# Shaping a minibinder against apolipoprotein M

A lone tryptophan, set in a strand, is the bulkiest residue in the patch of apolipoprotein M explored here. The same site offers methionines, a short stretch of helix and several loops rich in charged side chains. The target comes from the fish group Percomorphaceae, and the sequence may cover just one domain of the protein.

Target sequence: MLKEVFSLVLSLYTLLYQTIVPCLEPEMLSVNTIDRQKHLGTWYFKAAVSHREADIQKFRVLDNIVFTMEERANDTLLLTGHMRMGDNCIKQTWTYHINLESNDLELEGRPQRKNLLWSGKWAECSECIIFQEIEPPLDKEKGTQDSLHRHMLYARSSNSSEMVATFLKNAACHSMQASVTPRQEKEFCT

Starting minibinder, 86 residues: MDEERRRLRREQFEKFKEEIEEFLREFLRKKGYDPDGEPTDEEMDRFFEENEEKVEAIYIKYWFSGADDDEMIEYIERLRRKHGRR

Folding the sequences together gives this model.
């Protein structure tokens, strides 16, 4: 009787504790001149997560993705992506202008999109970064939900994936249940 | 309110169309057809049959660059229907 009541109370307490404990917050990376140098170079796509499948579904057709981040003059970053789709290689570039006051990367051609860099803390991976993209819906044109909110995990290592499970777990704590990981069955595009 | 955002989306869609059309001209040239003429229904059917993956790759490229998804899909569907009903 008392033993059974104690066990029930302990189980209930444990369940309530889990529901009120804050999720691990990601750590924002600085984009100032010195700290940004640490983020340049090559990164390999490991996962994307979102609240909504629509924000990440197109990653599912890609076997692998490699990014190269390069610095240009006037606080500008050039991101070059090489994406493998079947037997095809897709090359795309994005130009970001750094807003030092907000720590925001302002994407050329998408002025309403907010872009942020985070450390690999969510993945417990010191050689990882997380790229967050947020775009509000258009406010009146179609009455549609064409917003965007996703986080993408990138690593320095092309062939390791041990950090992915931790990333997905911590993202799910923040209610991001939709996820995609690359198959990596084909060669990387150069 | 979001007029600049819509303009930039349209710019990406126009680039998508230009890349598809350039690819089609290249395909027609390689086959010995007139790359600047109106393709026949059979030529368009062959184009899509032989190049479906690459057409999709161009579509994915511009999806990531911000072209409107519905417009790109509708454009491809119009190209199929205008030149061939199979």
């Amino acid at each position: 009787m008392l033993k059974e009541v104690f066990s029930l109370v302990l189980s209930l307490y444990t369940l309530l504790y889990q529901t009120i404990v804050p999720c691990l917050e990601p750590e924002m990376l600085s984009v100032n001149t010195i700290d940004r140098q640490k983020h340049l170079g090559t990164w390999y796509f490991k996962a994307a997560v979102s609240h909504r499948e629509a924000d990440i579904q197109k990653f599912r057709v890609l076997d692998n993705i490699v990014f190269t981040m390069e610095e240009r003059a006037n606080d500008t970053l050039l991101l070059t992506g090489h994406m493998r789709m079947g037997d095809n290689c897709i090359k795309q570039t994005w130009t970001y202008h750094i807003n030092l006051e907000s720590n925001d990367l302002e994407l050329e051609g998408r002025p309403q999109r907010k872009n942020l860099l985070w450390s690999g803390k969510w993945a417990e991976c010191s050689e990882c970064i997380i790229f967050q993209e947020i775009e509000p819906p258009l406010d009146k044109e179609k009455g549609t939900q064409d917003s965007l909110h996703r986080h993408m995990l990138y690593a320095r290592s092309s062939n390791s994936s041990e950090m992915v499970a931790t990333f997905l777990k911590n993202a799910a704590c923040h209610s991001m249940q939709a996820s995609v990981t690359p198959r990596q069955e084909k060669e990387f595009c150069t | 309110m979001d007029e600049e955002r819509r303009r930039l989306r349209r710019e990406q869609f126009e680039k998508f169309k230009e890349e598809i059309e350039e690819f089609l001209r290249e395909f027609l040239r390689k086959k010995g057809y007139d790359p600047d003429g109106e393709p026949t229904d059979e030529e368009m059917d062959r184009f899509f049959e032989e190049n479906e993956e690459k057409v999709e790759a161009i579509y994915i490229k511009y999806w990531f660059s911000g072209a409107d998804d519905d417009e790109m899909i509708e454009y491809i569907e119009r190209l199929r229907r205008k030149h061939g009903r199979r």

None of these binders has been made or tested, so every structure and outcome is a prediction.

The starting binder meets the target mainly through two helices. On its first helix, Arg5 and Arg9 form salt bridges with the target's Glu135 and Asp146, while Leu8 lies against the target's Gly109 and Pro111. On its second, Ala57, Ile60, Lys61 and Phe64 cover a largely nonpolar surface that includes the target's Phe59, Met83, Met85 and Ile90. The target's tryptophan, Trp94, lies close by.

A script chooses the replacements. Each design is built from, and compared with, the best one so far, called the parent.

## Ile60→Lys/Lys61→Trp

Predicted binding is far weaker with Ile60→Lys/Lys61→Trp, and the binder no longer has a reliable placement on the target. In the parent, Ile60 nestles among the target's Lys58, Val61, Met85 and Ile90. The binder's Lys61 rests against Ile90 and Gln92, with a backbone hydrogen bond to the latter.

A lysine at 60 would bring charge into greasy surroundings, near a target lysine, and a tryptophan at 61 may be too bulky beside the strand. Either could be responsible, and neither is kept.

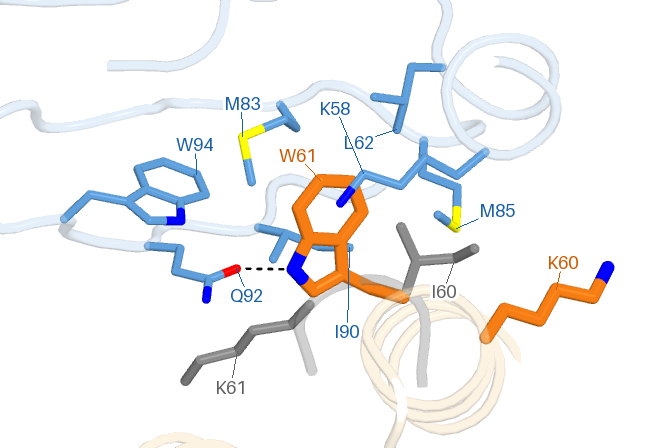
Ile60→Lys/Lys61→Trp near the target's Lys58, Met85, Ile90 and Gln92, with old side chains in gray, new ones in orange and target residues in blue. Only one of the repeated predictions is pictured each time, with dashes for its possible hydrogen bonds; the text follows the consensus of the predictions, so the two can differ.

## Val55→Ile

Val55→Ile leaves predicted affinity about where it was. The position belongs to the binder's second helix, but neither side chain keeps up a contact with the target, so the extra carbon has little to offer the interface. Elsewhere, the binder's Arg9 picks up a contact with the target's Leu138, to no evident benefit. Valine stays.

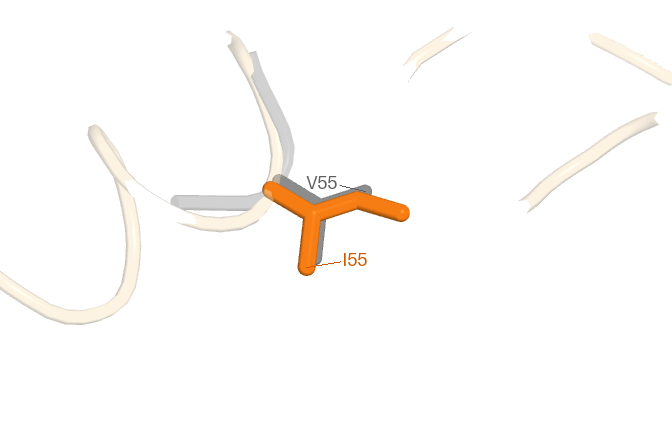
Val55→Ile, with no target residue near enough to draw.

## Ala57→Glu

With Ala57→Glu, predicted affinity falls sharply and the binding geometry becomes uncertain. The parent's alanine presents only a methyl group to the target's Asn88 and Ile90. Glutamate is longer and needs water or a polar partner for its charge. The likely problem is a lack of room where the helix runs close to the target, and the parent keeps its alanine.

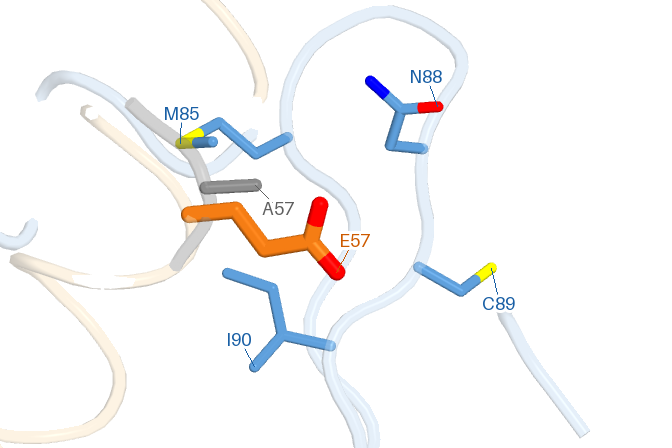
Ala57→Glu beside the target's Met85, Asn88 and Ile90.

## Leu8→Phe

The Leu8→Phe design is expected to be a stronger binder. On the first helix, leucine lies against the target's Gly109 and Pro111, whereas phenylalanine covers Gly109 and Arg110. Glycine has no side chain, so it leaves the loop backbone exposed, and a flat aromatic ring plausibly suits that surface.

The neighbors adjust as well: the binder's Glu4 now contacts the target's Pro111, and its Arg5 gains a hydrogen bond to Gln112. This design becomes the parent.

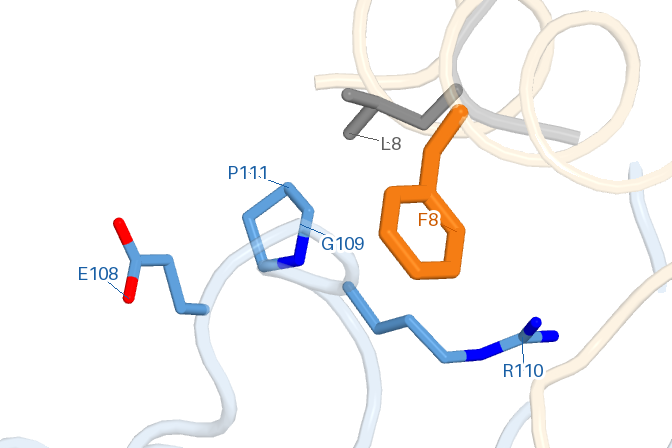
Leu8→Phe against the target's Gly109, Arg110 and Pro111.

## Asp2→Leu/Phe8→Asn/Glu53→Val

Predicted affinity is lower for Asp2→Leu/Phe8→Asn/Glu53→Val. The binder's Asp2 hydrogen-bonds to the target's Gln112 and contacts Leu138, while leucine merely leans on Gln112. Asparagine at 8 still meets Gly109 but gives up Arg110. On the second helix, Glu53 hydrogen-bonds to the target's Asn88 and the backbone of Asp87, whereas valine only grazes Met85 and Asn88.

Removing the two acids does relieve like-charge encounters with the target's Asp139 and Asp87. The lost hydrogen bonds and ring contact may outweigh that relief, though the cost cannot be divided among the three replacements. All are dropped.

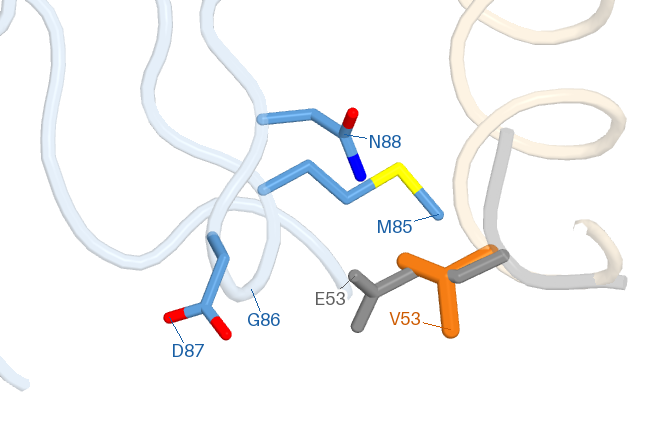
Glu53→Val near the target's Met85, Asp87 and Asn88.

## Phe47→Tyr

Phe47→Tyr makes no appreciable difference to predicted binding. The added hydroxyl sits on a part of the second helix that does not engage the target. Farther along the binder, Ser65 gains a contact with the target's Gln92, and Asp69 loses its salt bridge to the target's Lys58. The parent is unchanged.

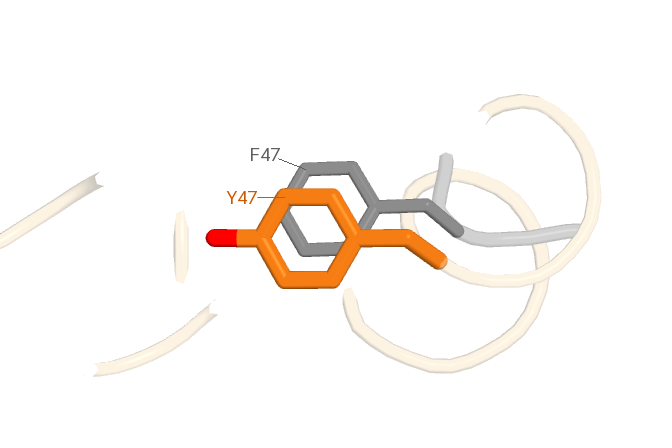
Phe47→Tyr, with no target residue within drawing range.

## Lys61→Val/Ser65→Leu

Lys61→Val/Ser65→Leu is markedly inferior by the score. Valine hardly reaches the target's Ile90 and Gln92, and the backbone hydrogen bond to Gln92 disappears. Leucine at 65 actually makes more contact than serine, settling against Gln92 and forming a backbone hydrogen bond to the target's Arg110.

Other contacts suffer, however, including the binder's Ala57 with Asn88, Glu4 with Pro111 and Arg5 with Gln112. This suggests a shift in how the whole binder sits. Valine is short and a poor helix former, and leucine could act as a wedge, but the pair does not separate these explanations. Both are discarded.

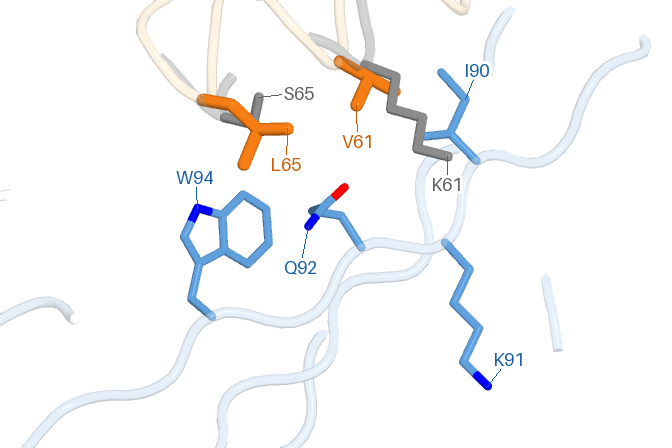
Lys61→Val/Ser65→Leu beside the target's Ile90, Gln92 and Trp94.

## Ala57→Arg

Predicted affinity falls a long way with Ala57→Arg. Arginine still meets the target's Asn88 and Ile90, but loses the contact that alanine makes with Met85 in this parent. One turn away, the binder's Glu53 loses its hydrogen bond to the Asp87 backbone, and its Met1 leaves the target's Pro111.

Long side chains of both charges fare badly at 57, which points to size, or the cost of burying any charge, as the obstacle. Alanine remains.

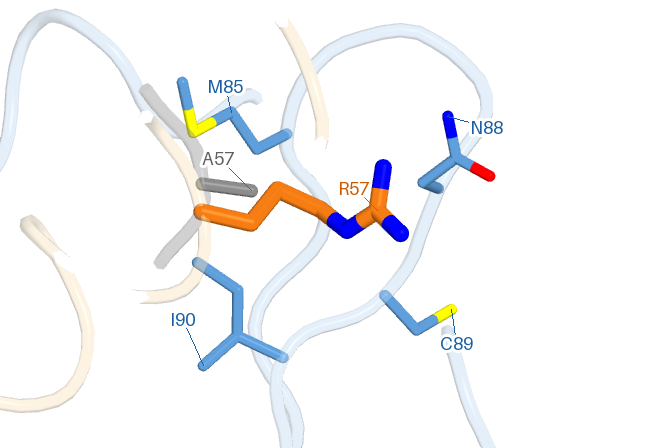
Ala57→Arg next to the target's Met85, Asn88 and Ile90.

## Trp63→Leu/Ser65→Ala

For Trp63→Leu/Ser65→Ala, predicted binding is stronger. Leucine preserves the tryptophan's contact with the target's Lys58 and adds a backbone hydrogen bond to it. Alanine at 65, like serine, only brushes Gln92.

The most interesting change lies between them. The binder's Phe64 now reaches the target's Trp94, both resting against it and forming a backbone hydrogen bond. A slimmer residue at 63 and a helix-favoring one at 65 may let the end of the helix settle closer, though neither can be credited alone. Some contacts go, including the hydrogen bond from the binder's Tyr59 to Lys58. Both replacements pass into the new parent.

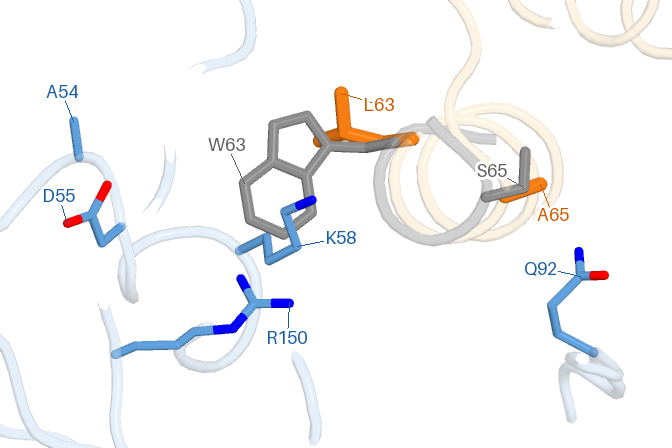
Trp63→Leu/Ser65→Ala with the target's Asp55, Lys58 and Gln92.

## Asp2→Thr/Glu56→Ile/Phe64→Leu

Asp2→Thr/Glu56→Ile/Phe64→Leu is expected to be a weaker binder. Threonine loses the hydrogen bond to the target's Gln112, and isoleucine at 56 contacts Met85 just as glutamate does.

The largest loss of contact is at 64. Phenylalanine fits among the target's Lys58, Phe59, Leu62, Met83 and Trp94. Leucine retains Lys58, Met83 and the backbone hydrogen bond to Trp94, but no longer nestles against Phe59, Leu62 or Trp94. The binder's Leu63 also loses its hydrogen bond to Lys58. An underfilled hydrophobic pocket is a reasonable, if unproven, explanation, and the parent stands.

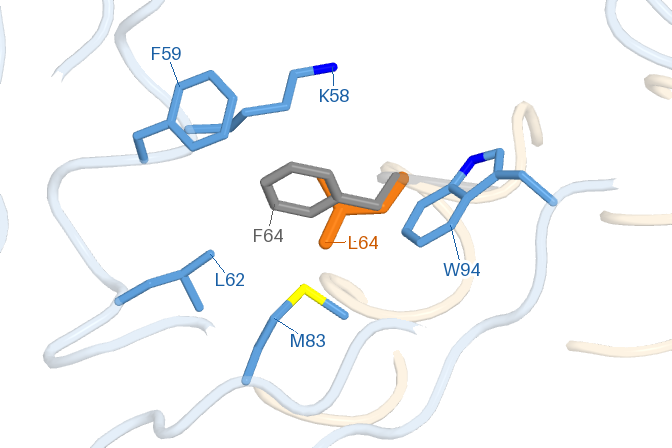
Phe64→Leu among the target's Lys58, Phe59, Leu62, Met83 and Trp94.

## Met1→Tyr

Predicted affinity holds roughly level with Met1→Tyr. Both side chains lie against the target's Pro111 and Gln112. Chain ends tend to be mobile, which may be why a ring that finds no new partner adds so little. Methionine is retained.

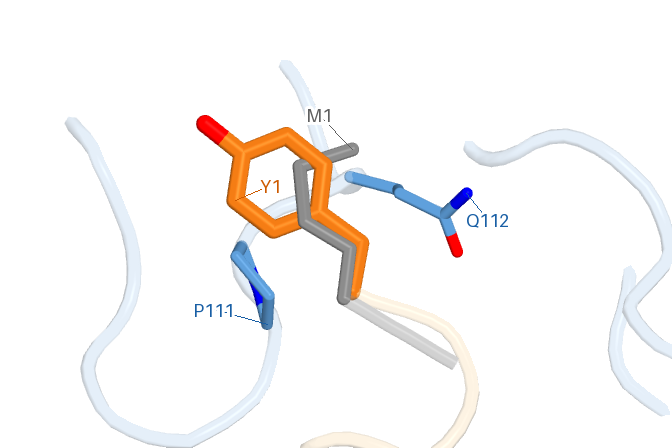
Met1→Tyr beside the target's Pro111 and Gln112.

## Phe27→Trp

Phe27→Trp is about equal to the parent by the score. This part of the binder's first helix lies away from the interface, and the larger ring comes no closer to a lasting target contact. It is not carried forward.

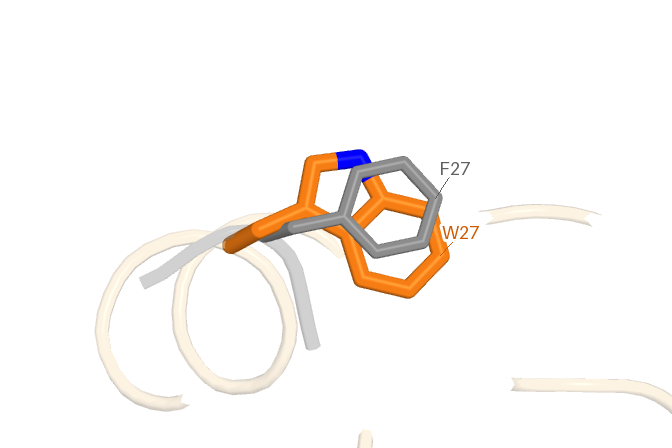
Phe27→Trp, too far from the target for any of its residues to appear.

## Asp69→Gln

With Asp69→Gln, predicted binding is essentially unchanged. In the starting design, this aspartate on the third helix forms a salt bridge with the target's Lys58. In the current parent it has no persistent target contact, and neither does glutamine, so removing the charge breaks nothing at the interface. Aspartate stays.

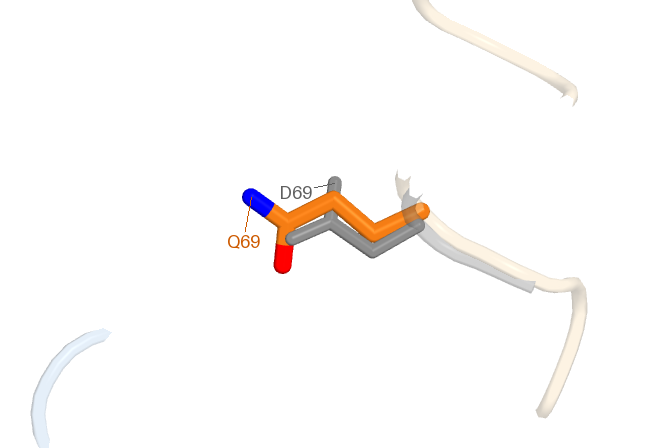
Asp69→Gln, with no target residue close enough to show.

## Arg5→His/Glu53→Met

Arg5→His/Glu53→Met is expected to bind about as well as the parent. That is surprising, because the binder's Arg5 forms salt bridges with the target's Glu135 and Asp146 and hydrogen-bonds to Gln112 and the backbones of Pro136 and Asp146. Histidine gives these up, keeping Leu138 and gaining a hydrogen bond to the target's Arg110. Methionine at 53 only skims Met85 and Asn88.

Each replacement also removes a like-charge pairing, Arg5 with the target's Arg110 and Glu53 with its Asp87. That may offset the losses, or the salt bridges may be worth less than they appear. The parent is kept.

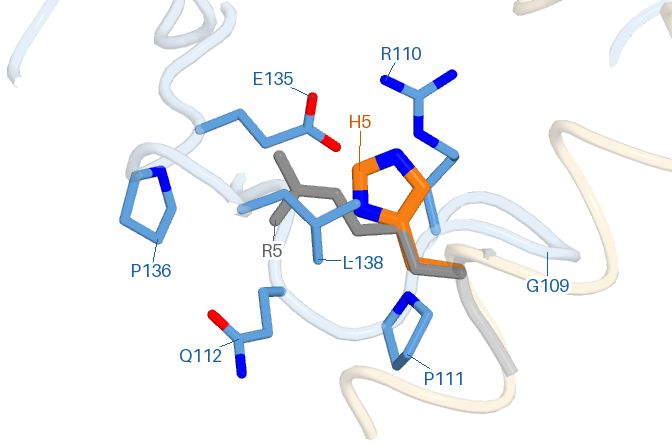
Arg5→His near the target's Arg110, Gln112, Glu135, Pro136 and Leu138.

## Glu53→Asp/Ile60→Arg/Lys61→Arg

Predicted affinity is much lower with Glu53→Asp/Ile60→Arg/Lys61→Arg, and no dependable bound arrangement emerges. The replacements at 53 and 61 preserve charge. The one at 60 puts a long, charged side chain where isoleucine meets the target's Val61, Met85 and Ile90.

This echoes the lysine at 60 and makes buried charge the leading suspect. Both designs also alter Lys61, however, so position 60 is never examined alone. None of the three is adopted.

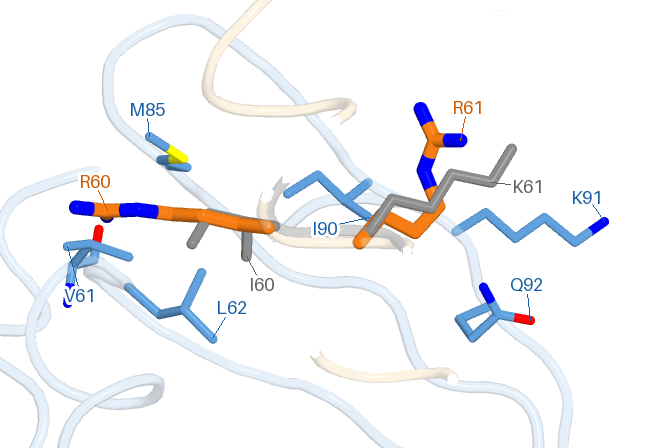
Ile60→Arg/Lys61→Arg, laid onto the parent's pose, near the target's Val61, Met85, Ile90 and Gln92.

## Phe16→Met/Glu52→Asp/Glu71→Ala

Predicted affinity rises with Phe16→Met/Glu52→Asp/Glu71→Ala. The replacements fall one on each helix, and none has a sustained target contact before or after. Elsewhere, the binder's Gly66 gains a backbone hydrogen bond to the target's Arg110, its Arg9 moves near that same positive charge, and its Asp2 loses touch with Leu138.

A subtle adjustment of the helical bundle is possible, but the contacts do not really explain the gain. All three replacements are kept.

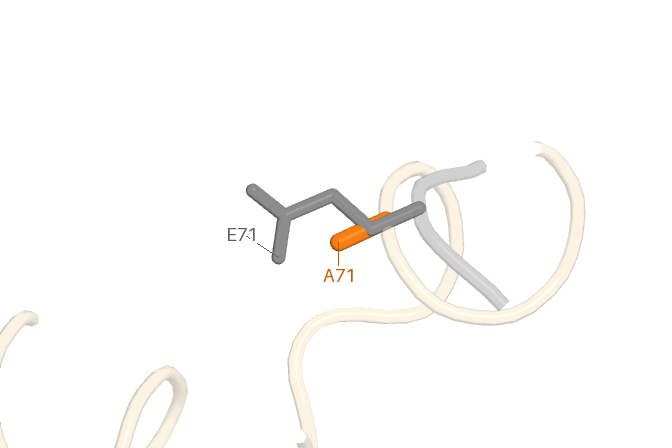
Glu71→Ala, with no target residue nearby to draw.

## The final design and what the target wants

That last design is the best overall, with a confidently modelled interface and predicted binding far stronger than at the start. It carries Leu8→Phe/Phe16→Met/Glu52→Asp/Trp63→Leu/Ser65→Ala/Glu71→Ala.

Final sequence: MDEERRRFRREQFEKMKEEIEEFLREFLRKKGYDPDGEPTDEEMDRFFEENDEKVEAIYIKYLFAGADDDAMIEYIERLRRKHGRR

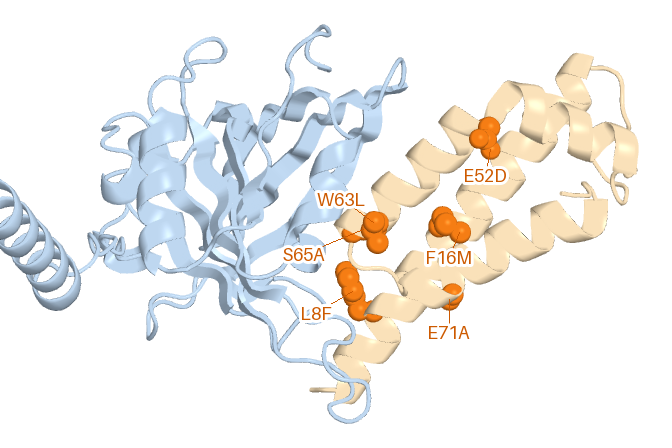
The final complex, with the target in pale blue, the binder in pale orange and side chains that differ from the start as orange spheres.

The predictions favor a close, nonpolar fit along the binder's second helix. Position 57 is best left as a small alanine against the target's Asn88 and Ile90. Designs that fare well also keep a hydrophobic isoleucine at 60 over Val61, Met85 and Ile90, lysine at 61 with its backbone bond to Gln92, and an aromatic ring at 64 among Phe59, Leu62, Met83 and Trp94. Leucine at 63 and alanine at 65 are favored as a pair.

On the first helix, the predictions favor phenylalanine at 8, over the target's Gly109 and Arg110. Asp2 may be worth keeping for its hydrogen bond to Gln112, while Arg5, for all its contacts, can be exchanged without evident cost when Glu53 changes too. The replacements tried at 1, 27, 47, 55 and 69 matter little.

The clearest thing to avoid is a long, charged side chain at 57. On the evidence of combined replacements, the predictions also argue against charge at 60, disturbing Lys61 and shrinking the rings at 8 and 64.